Interviewer: The target is a PIN family protein from Actinomycetes, the toxin component of a toxin-antitoxin system.

Target sequence: MAFVVVYDACALYGNTVRNLLIRVARARLVQAKWTERILDEVDRSLAVKRGIPEEKRRRLRKLINGSVADCLVEGYESLIDSLVLPDPDDRHVLAAAIRAGAQVIVTANLSDFPADYLGQWDVEAKSPDDFVLDLIGINDRVVYSCVQQIVDERVNPPETIDDVLGQLERSGLIESAAALRLG

Starting minibinder: MSKAERRRENFFRLFRALQEEEGVTFSTRFNRLLYKAFKALKKGNYELFDEYFRELNELAKAEIAAARAQ

Computed backbone of the complex, before any changes:
């Protein structure tokens, strides 16, 4: 089986990156985990920053929670107060990772998760780009297939593989997009 | 291809297949060791990877045995 990862809200916020991260978990490259509180943060960001209507956000949340078996972490809240991070509001993510026995937190906010501190629980924070690049190293054909599935879903308007790779690149997955273009 | 090269290329698939065949879910300790082995492989430290791989096999046997005793 694959190692356990927690997806932070920033990793789940953008449509294309979220779609890829869910698909690689469905393909069993990793055991993906998140919490209702992480999804609360995603939902608030979609409402405030993107103006996404409540009905769409509710449907999206239902789809996310139904997409991966055993994805929801519960029972971590009592750990939060014992943790110390640069932003106290990130402590719930680390608490969830400890509760789930995760090896990796996928986050764009690496400075919020100091490596020496996380190392006490054998947890490592990785950017979405570094994380997907690792998965390409494990099985590039499966990751490419996941990207092709995103392309296949997008029919109104149709998008090409280059369109989707460009979206990933603009979302910070620079090395991953480059690796997939070469493959 | 050598046995060592085959192990490295099929690393995740091997233990996934074993878990499915034996009907067990490996522990957090196993998953941590698996990730350490992956990092060694990524860095090209094949001696360290082989050491972790042997440890993974021993741990898998122990966890399967413990699951059967339950």
């Amino acid at each position: 089986m694959a190692f356990v990862v927690v997806y932070d809200a920033c990793a789940l916020y953008g449509n294309t990156v979220r779609n890829l991260l869910i698909r690689v978990a469905r393909a069993r490259l990793v055991q993906a985990k998140w919490t209702e509180r992480i999804l609360d943060e995603v939902d608030r960001s979609l409402a405030v920053k993107r103006g996404i209507p409540e009905e769409k956000r509710r449907r999206l949340r239902k789809l996310i929670n139904g997409s991966v078996a055993d994805c929801l972490v519960e029972g971590y809240e009592s750990l939060i107060d014992s943790l110390v991070l640069p932003d106290p509001d990130d402590r719930h993510v680390l608490a969830a990772a400890i509760r789930a026995g995760a090896q990796v937190i996928v986050t764009a906010n690496l400075s919020d998760f100091p490596a020496d501190y996380l190392g006490q629980w054998d947890v490592e924070a990785k950017s979405p780009d570094d994380f997907v690049l690792d998965l390409i190293g494990i099985n590039d054909r499966v990751v490419y297939s996941c990207v092709q599935q995103i392309v296949d879903e997008r029919v109104n308007p149709p998008e090409t593989i280059d369109d989707v790779l460009g979206q990933l690149e603009r979302s910070g997955l620079i090395e991953s997009a480059a690796a997939l273009r070469l493959g | 291809m050598s046995k060592a090269e085959r192990r490295r290329e099929n690393f995740f698939r091997l233990f996934r297949a074993l878990q499915e065949e034996e009907g067990v879910t490996f522990s957090t300790r196993f998953n941590r060791l698996l990730y350490k082995a992956f990092k060694a492989l990524k860095k090209g430290n094949y001696e360290l990877f082989d050491e972790y791989f042997r440890e993974l096999n021993e741990l898998a046997k122990a966890e399967i045995a413990a699951a059967r005793a339950q």

Designer: The structures here are modelled, and every binding effect is a prediction rather than a measurement.

Interviewer: The first trial puts F12M, Y35D and F38Y into the binder. True or false: this variant binds less tightly than the starting design.

Designer: True, it is predicted to bind far less tightly, so the start remains the working design. Originally, F12 on binder helix 1 rests against target F3 and I138. On helix 2, Y35 covers target F3, Q103 and V104 and hydrogen-bonds to E124, while binder F38 meets target D134 and I138. The variant cannot be placed reliably. Putting a charge where an aromatic ring sat may hurt, but no substitution can be singled out.

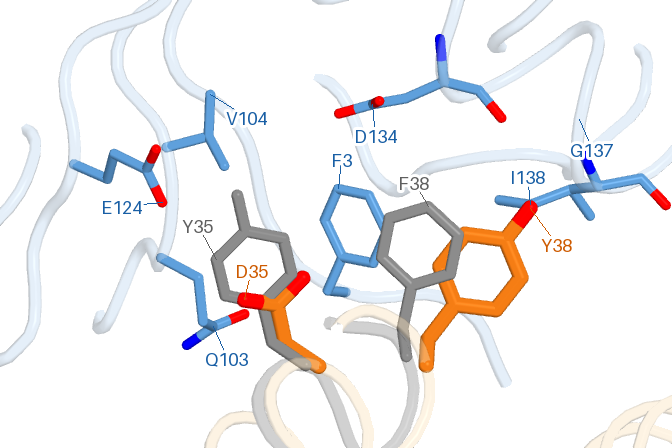
Y35D and F38Y laid onto the earlier pose near target F3, E124 and D134, with old side chains gray, new ones orange and target residues blue. Dashes in these pictures mark polar contacts in a single prediction; the description keeps to bonds found in a majority of the models.

Interviewer: Does F15Y make the association less stable?

Designer: No, the predicted association becomes more stable, and F15Y joins the working design. On binder helix 1, phenylalanine only grazes target M1. Tyrosine lies against target A2, F3 and I138 and hydrogen-bonds to the backbone of F3 and L29. Its hydroxyl probably anchors the ring. Binder L18 also gains a backbone hydrogen bond with target M1.

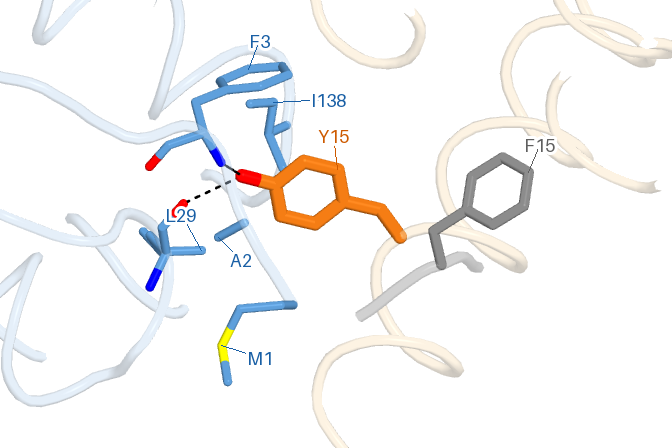
F15Y near target A2, F3, L29 and I138, with the old binder laid onto the new pose.

Interviewer: Does N31I render the binder less effective?

Designer: No, it is modelled as about equally effective, and asparagine stays. N31, on binder helix 2, brushes several target residues, including V4 and Q103. Isoleucine packs against target M1 and F3, but binder T28 leaves target G101, and binder K39 loses its salt bridge to target E124. The gains and losses may cancel.

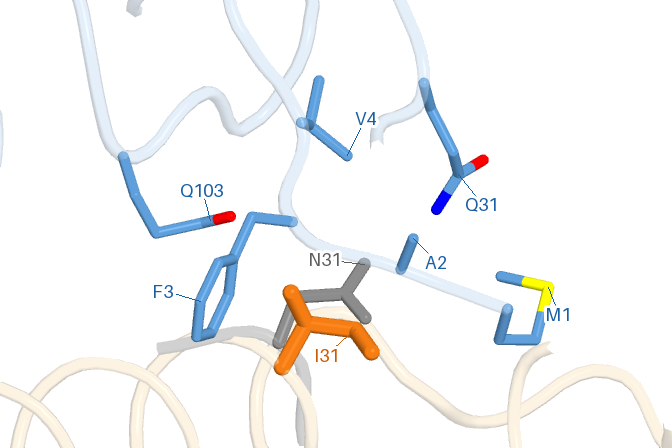
N31I beside target M1, F3, V4 and Q103.

Interviewer: How would you characterise the impact of Y35L on the bound state?

Designer: The modelled bound state is greatly destabilised, so the binder keeps Y35. Leucine still reaches target F3 and Q103, but gives up V104 and the hydrogen bond to E124. Binder Y15 also loses its bond to the backbone of target F3. This site appears to need tyrosine's reach, its polar tip, or both.

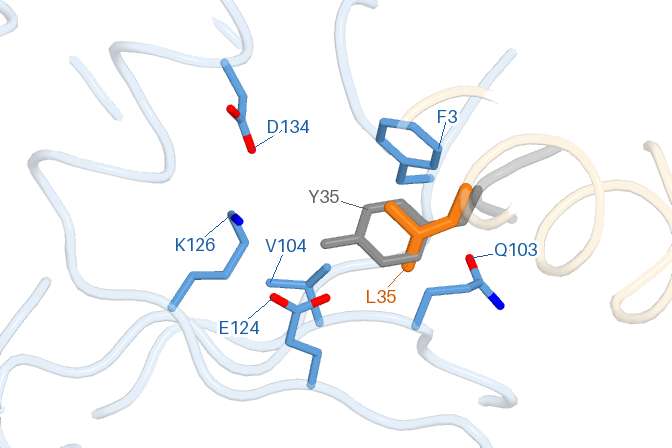
Y35L among target F3, Q103, V104 and E124.

Interviewer: Hypothetically, would Y15I, Q19P, T28S and L34Y together make binding worse or better?

Designer: Far worse, by prediction, and none is kept. Binder I15 lacks tyrosine's hydrogen bonds to the target backbone, binder P19 lets go of target R28, and binder S28 loses target G101. At position 34, tyrosine meets target A2 and F3 just as leucine does. Proline may also disturb helix 1, though this trial cannot apportion the damage.

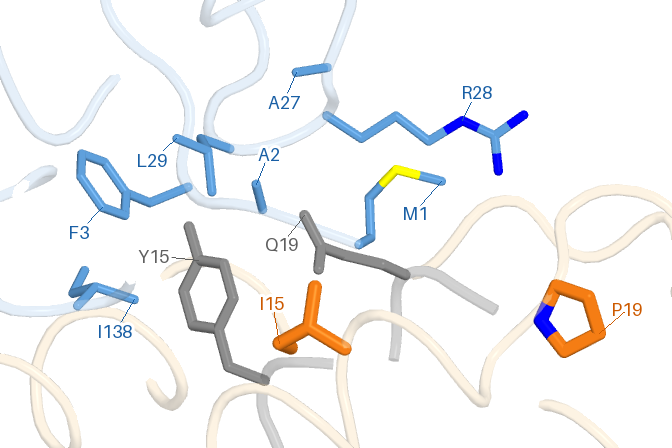
Y15I and Q19P near target M1, F3, R28 and L29.

Interviewer: True or false: the F12Y variant binds less tightly than the working design.

Designer: True, computed binding is much weaker, and the working design is unchanged. Binder F12 lies against target G137 and I138, whereas the tyrosine variant has no dependable placement. That leaves no new contacts to explain the drop.

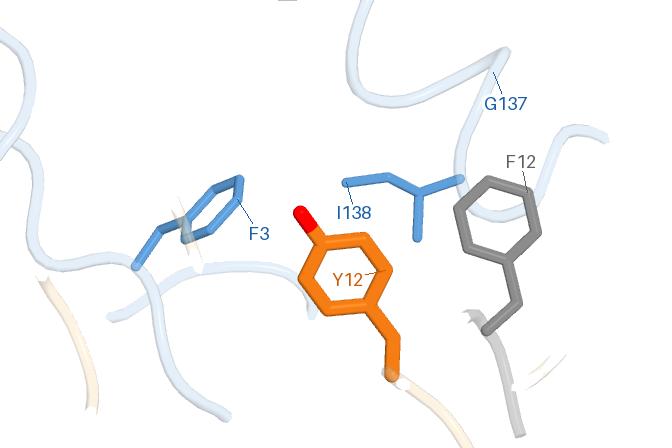
F12Y beside target F3, G137 and I138.

Interviewer: Does N31A make the association less stable?

Designer: Yes, it is predicted to be less stable, so the binder retains N31. Asparagine lightly touches target A2, F3, V4, Q31 and Q103, while alanine only skims V4 and Q103. Since isoleucine is tolerated, alanine may simply fill too little of the space.

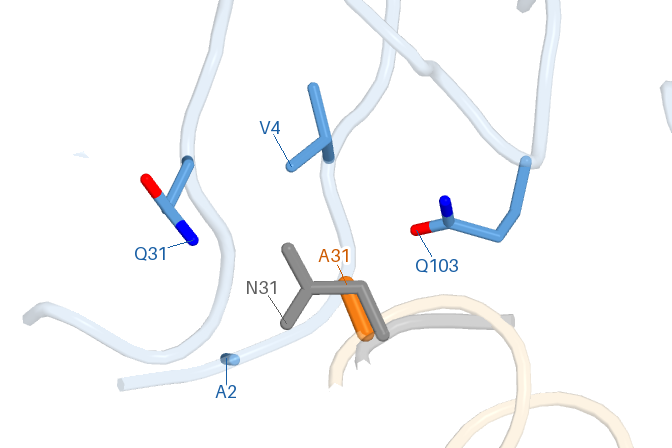
N31A near target A2, V4, Q31 and Q103.

Interviewer: Do K3A, R8Q, Q19A and L34G render the binder less effective?

Designer: Yes, it is expected to bind less effectively, and the set is dropped. Binder position 3 has no lasting contact either way, and Q8 gains a hydrogen bond to the backbone of target G137. However, binder A19 loses target R28, and binder G34 gives up most of leucine's packing on target A2 and F3. Binder Y15 also loses its bonds to the target backbone. Glycine may loosen helix 2, but its effect is not isolated.

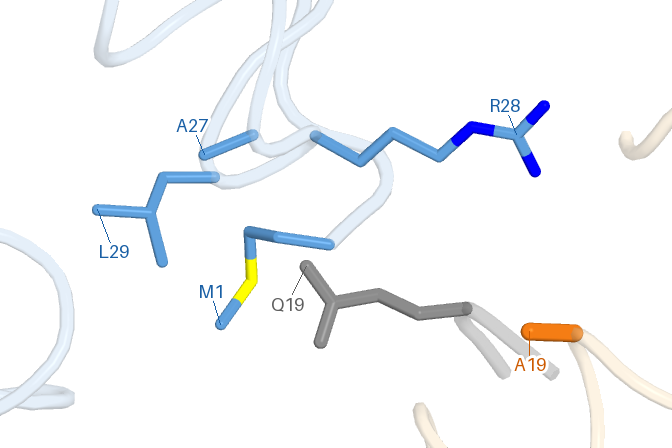
Q19A near target M1, A27, R28 and L29.

Interviewer: What do Q19A, E22R and F26Y do to the bound state?

Designer: Its predicted stability is essentially unaltered, and this variant is set aside. Binder Q19 hydrogen-bonds to the backbone of target R28, whereas alanine bonds to that residue through its own backbone. In the binder's loop, R22 brings a positive charge near target R28, where glutamate had no regular contact. Either ring at position 26 rests on target M1.

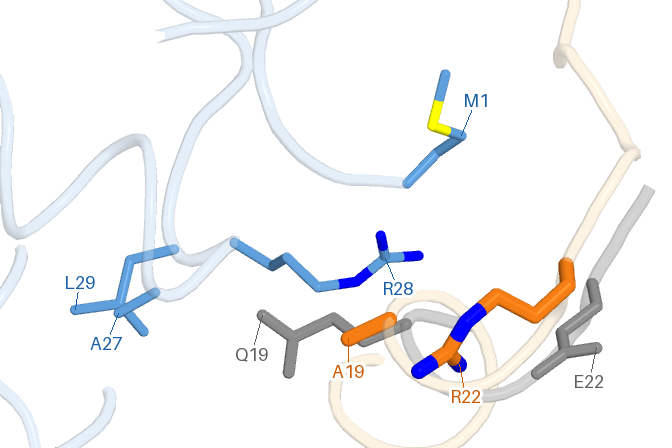
Q19A and E22R around target A27, R28 and L29.

Interviewer: Would F12Y, Q19A, E22R and G23E make binding worse or better?

Designer: Better, in the prediction, and all four enter the working design. Binder Y12 keeps phenylalanine's contacts with target G137 and I138. The backbones of binder A19 and E21 hydrogen-bond to target R28, and binder R22 now packs against it despite their like charges. Binder R16 gains a bond to the backbone of target I138, while loop position 23 stays unengaged.

No single substitution earns the credit. F12Y fares badly alone, and Q19A with E22R brings no gain alongside F26Y, so context seems to matter.

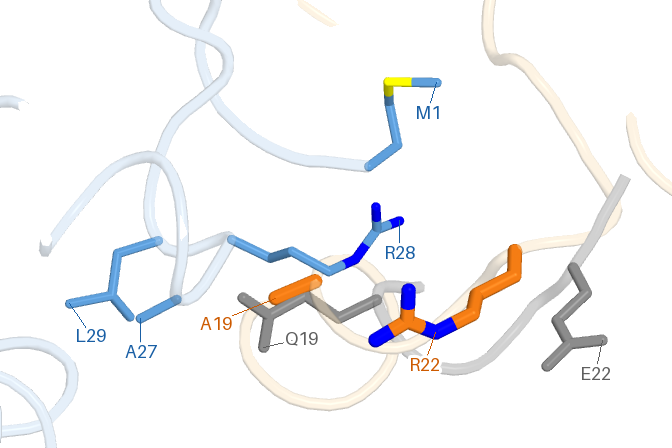
Q19A and E22R beside target M1, R28 and L29.

Interviewer: True or false: with Y12L, A17E and F30A, the binder holds the target less tightly.

Designer: False; it is predicted to bind more tightly, and all three are carried forward. Binder L12 keeps target I138 but leaves G137, whose backbone now hydrogen-bonds to binder R8. Position 17 on helix 1 makes no persistent contact before or after. On helix 2, A30 meets target M1, which the phenylalanine did not, and binder L18 packs there too. Smaller side chains may let the helices settle against the target, though their contributions cannot be separated.

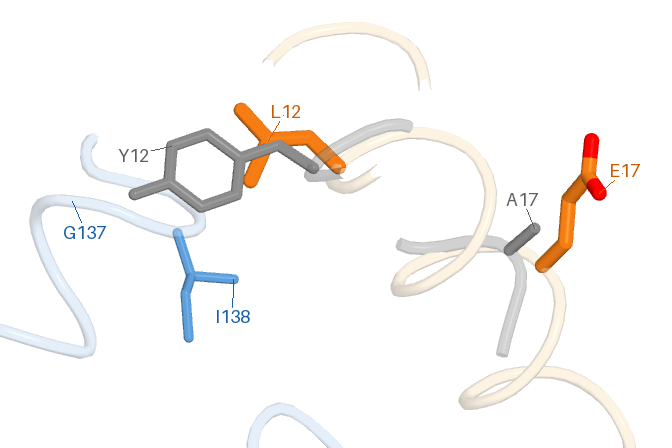
Y12L and A17E, shown with target G137 and I138.

Interviewer: Do E9R, T25D and N31I make the association less stable?

Designer: No, computed stability is about the same, and they are not adopted. Binder positions 9, on helix 1, and 25, in the loop, remain unengaged. Binder I31 adds target F3 to asparagine's contacts with M1 and V4. Possibly offsetting that, binder Y15 loses its packing on target L29, and binder L34 leaves target A2.

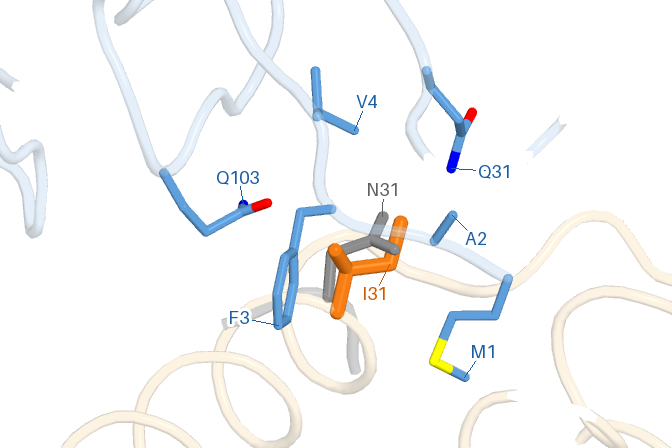
N31I among target M1, A2, F3 and V4.

Interviewer: Does L34Y alone render the binder less effective?

Designer: Yes, far less effective in the prediction, so leucine stays. Binder L34 sits against target M1, A2 and F3, and tyrosine keeps only M1 and F3. Hydrogen bonds also vanish between binder Y15 and target F3, and between binder A19 and target M1. The larger ring probably crowds the target's N-terminal segment out of position.

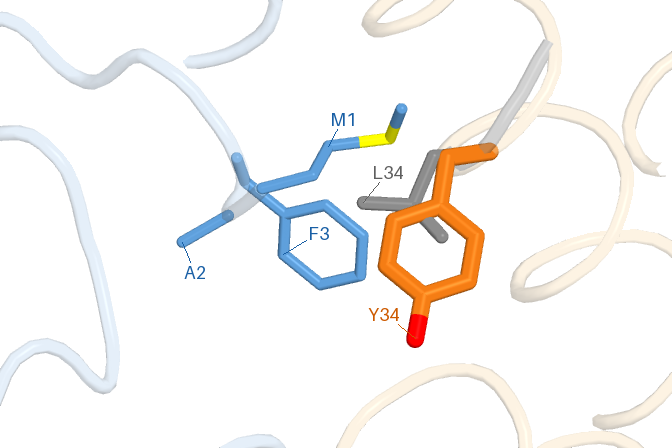
L34Y beside target M1, A2 and F3.

Interviewer: How would you characterise the impact of L34A on the bound state?

Designer: The modelled bound state is about as stable as before, and the working design keeps L34. Like tyrosine, alanine retains target M1 and F3 and loses A2, but here the neighbouring hydrogen bonds survive. That suggests extra bulk costs more at this position than trimming does.

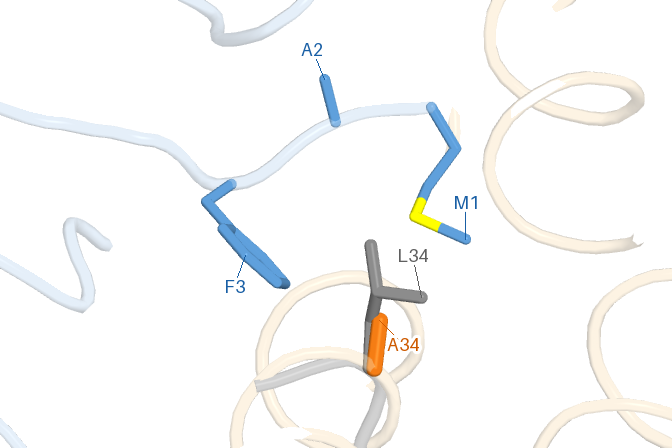
L34A beside target M1, A2 and F3.

Interviewer: Would N31I by itself make the current working design worse or better at binding?

Designer: Neither, according to the prediction, so the binder keeps N31. Asparagine already lies against target M1 and V4, and isoleucine adds F3 and Q103. The contacts do not explain why that extra packing brings no gain.

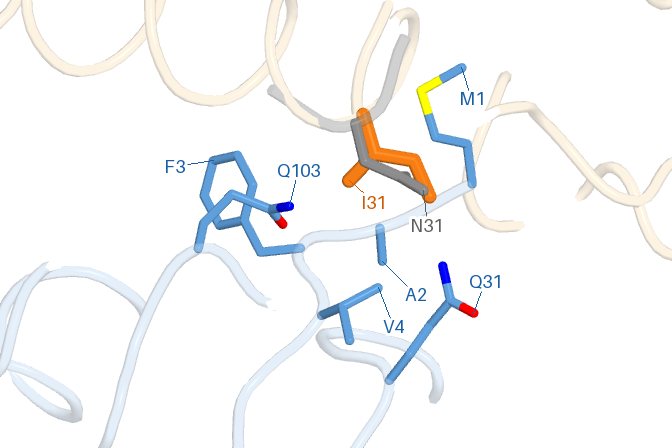
N31I with target M1, F3, V4 and Q103.

Interviewer: True or false: the E21L variant binds less tightly than the working design.

Designer: False; predicted binding is roughly equal, and glutamate stays. In the binder's loop, E21 only grazes target M1, and leucine only grazes target R28. Neither side chain seems engaged enough to matter.

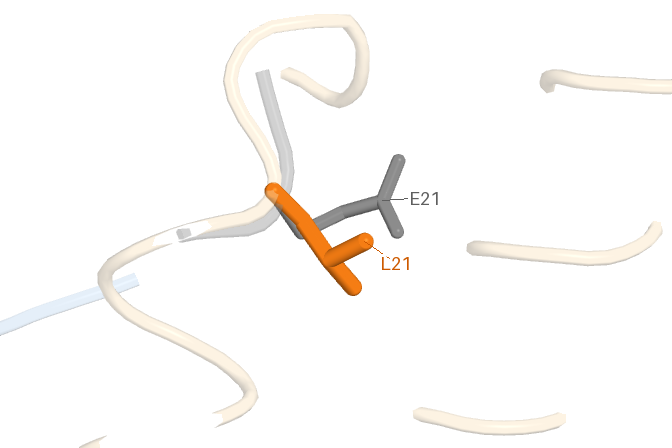
E21L in the binder, with no target residue close enough to be drawn.

Interviewer: Which design comes out best overall?

Designer: The one carrying F12L, F15Y, A17E, Q19A, E22R, G23E and F30A relative to the start. It is predicted to bind far better, with a confidently modelled interface.

Its sequence: MSKAERRRENFLRLYRELAEEREVTFSTRANRLLYKAFKALKKGNYELFDEYFRELNELAKAEIAAARAQ

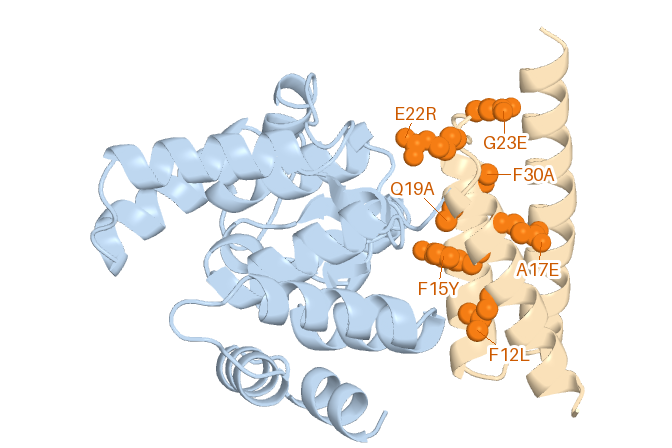
The whole final complex, with the target pale blue, the binder pale orange and side chains that differ from the start as orange spheres.

Interviewer: What does this target want from a binder?

Designer: The predictions favor two tyrosine anchors. Binder Y15 hydrogen-bonds to the backbone of target F3 and L29, and binder Y35 covers target F3, Q103 and V104 while bonding to E124. Around them, binder L18, F26, A30 and L34 surround target M1, and binder L12 and F38 meet target I138. Positive side chains on helix 2 supply salt bridges, although no trial changes them: binder R32 and K36 to target D122, binder K39 to target E124, and binder K42 to target D134.

Binder position 34 accepts leucine or alanine, and position 31 asparagine or isoleucine. Position 12 depends on context, and the substitutions kept at 12, 17, 19, 22, 23 and 30 are supported only in groups. The predictions argue against leucine at 35, alanine at 31, a bulky ring at 34, and changes that cost binder Y15 its hydrogen bonds to the target backbone.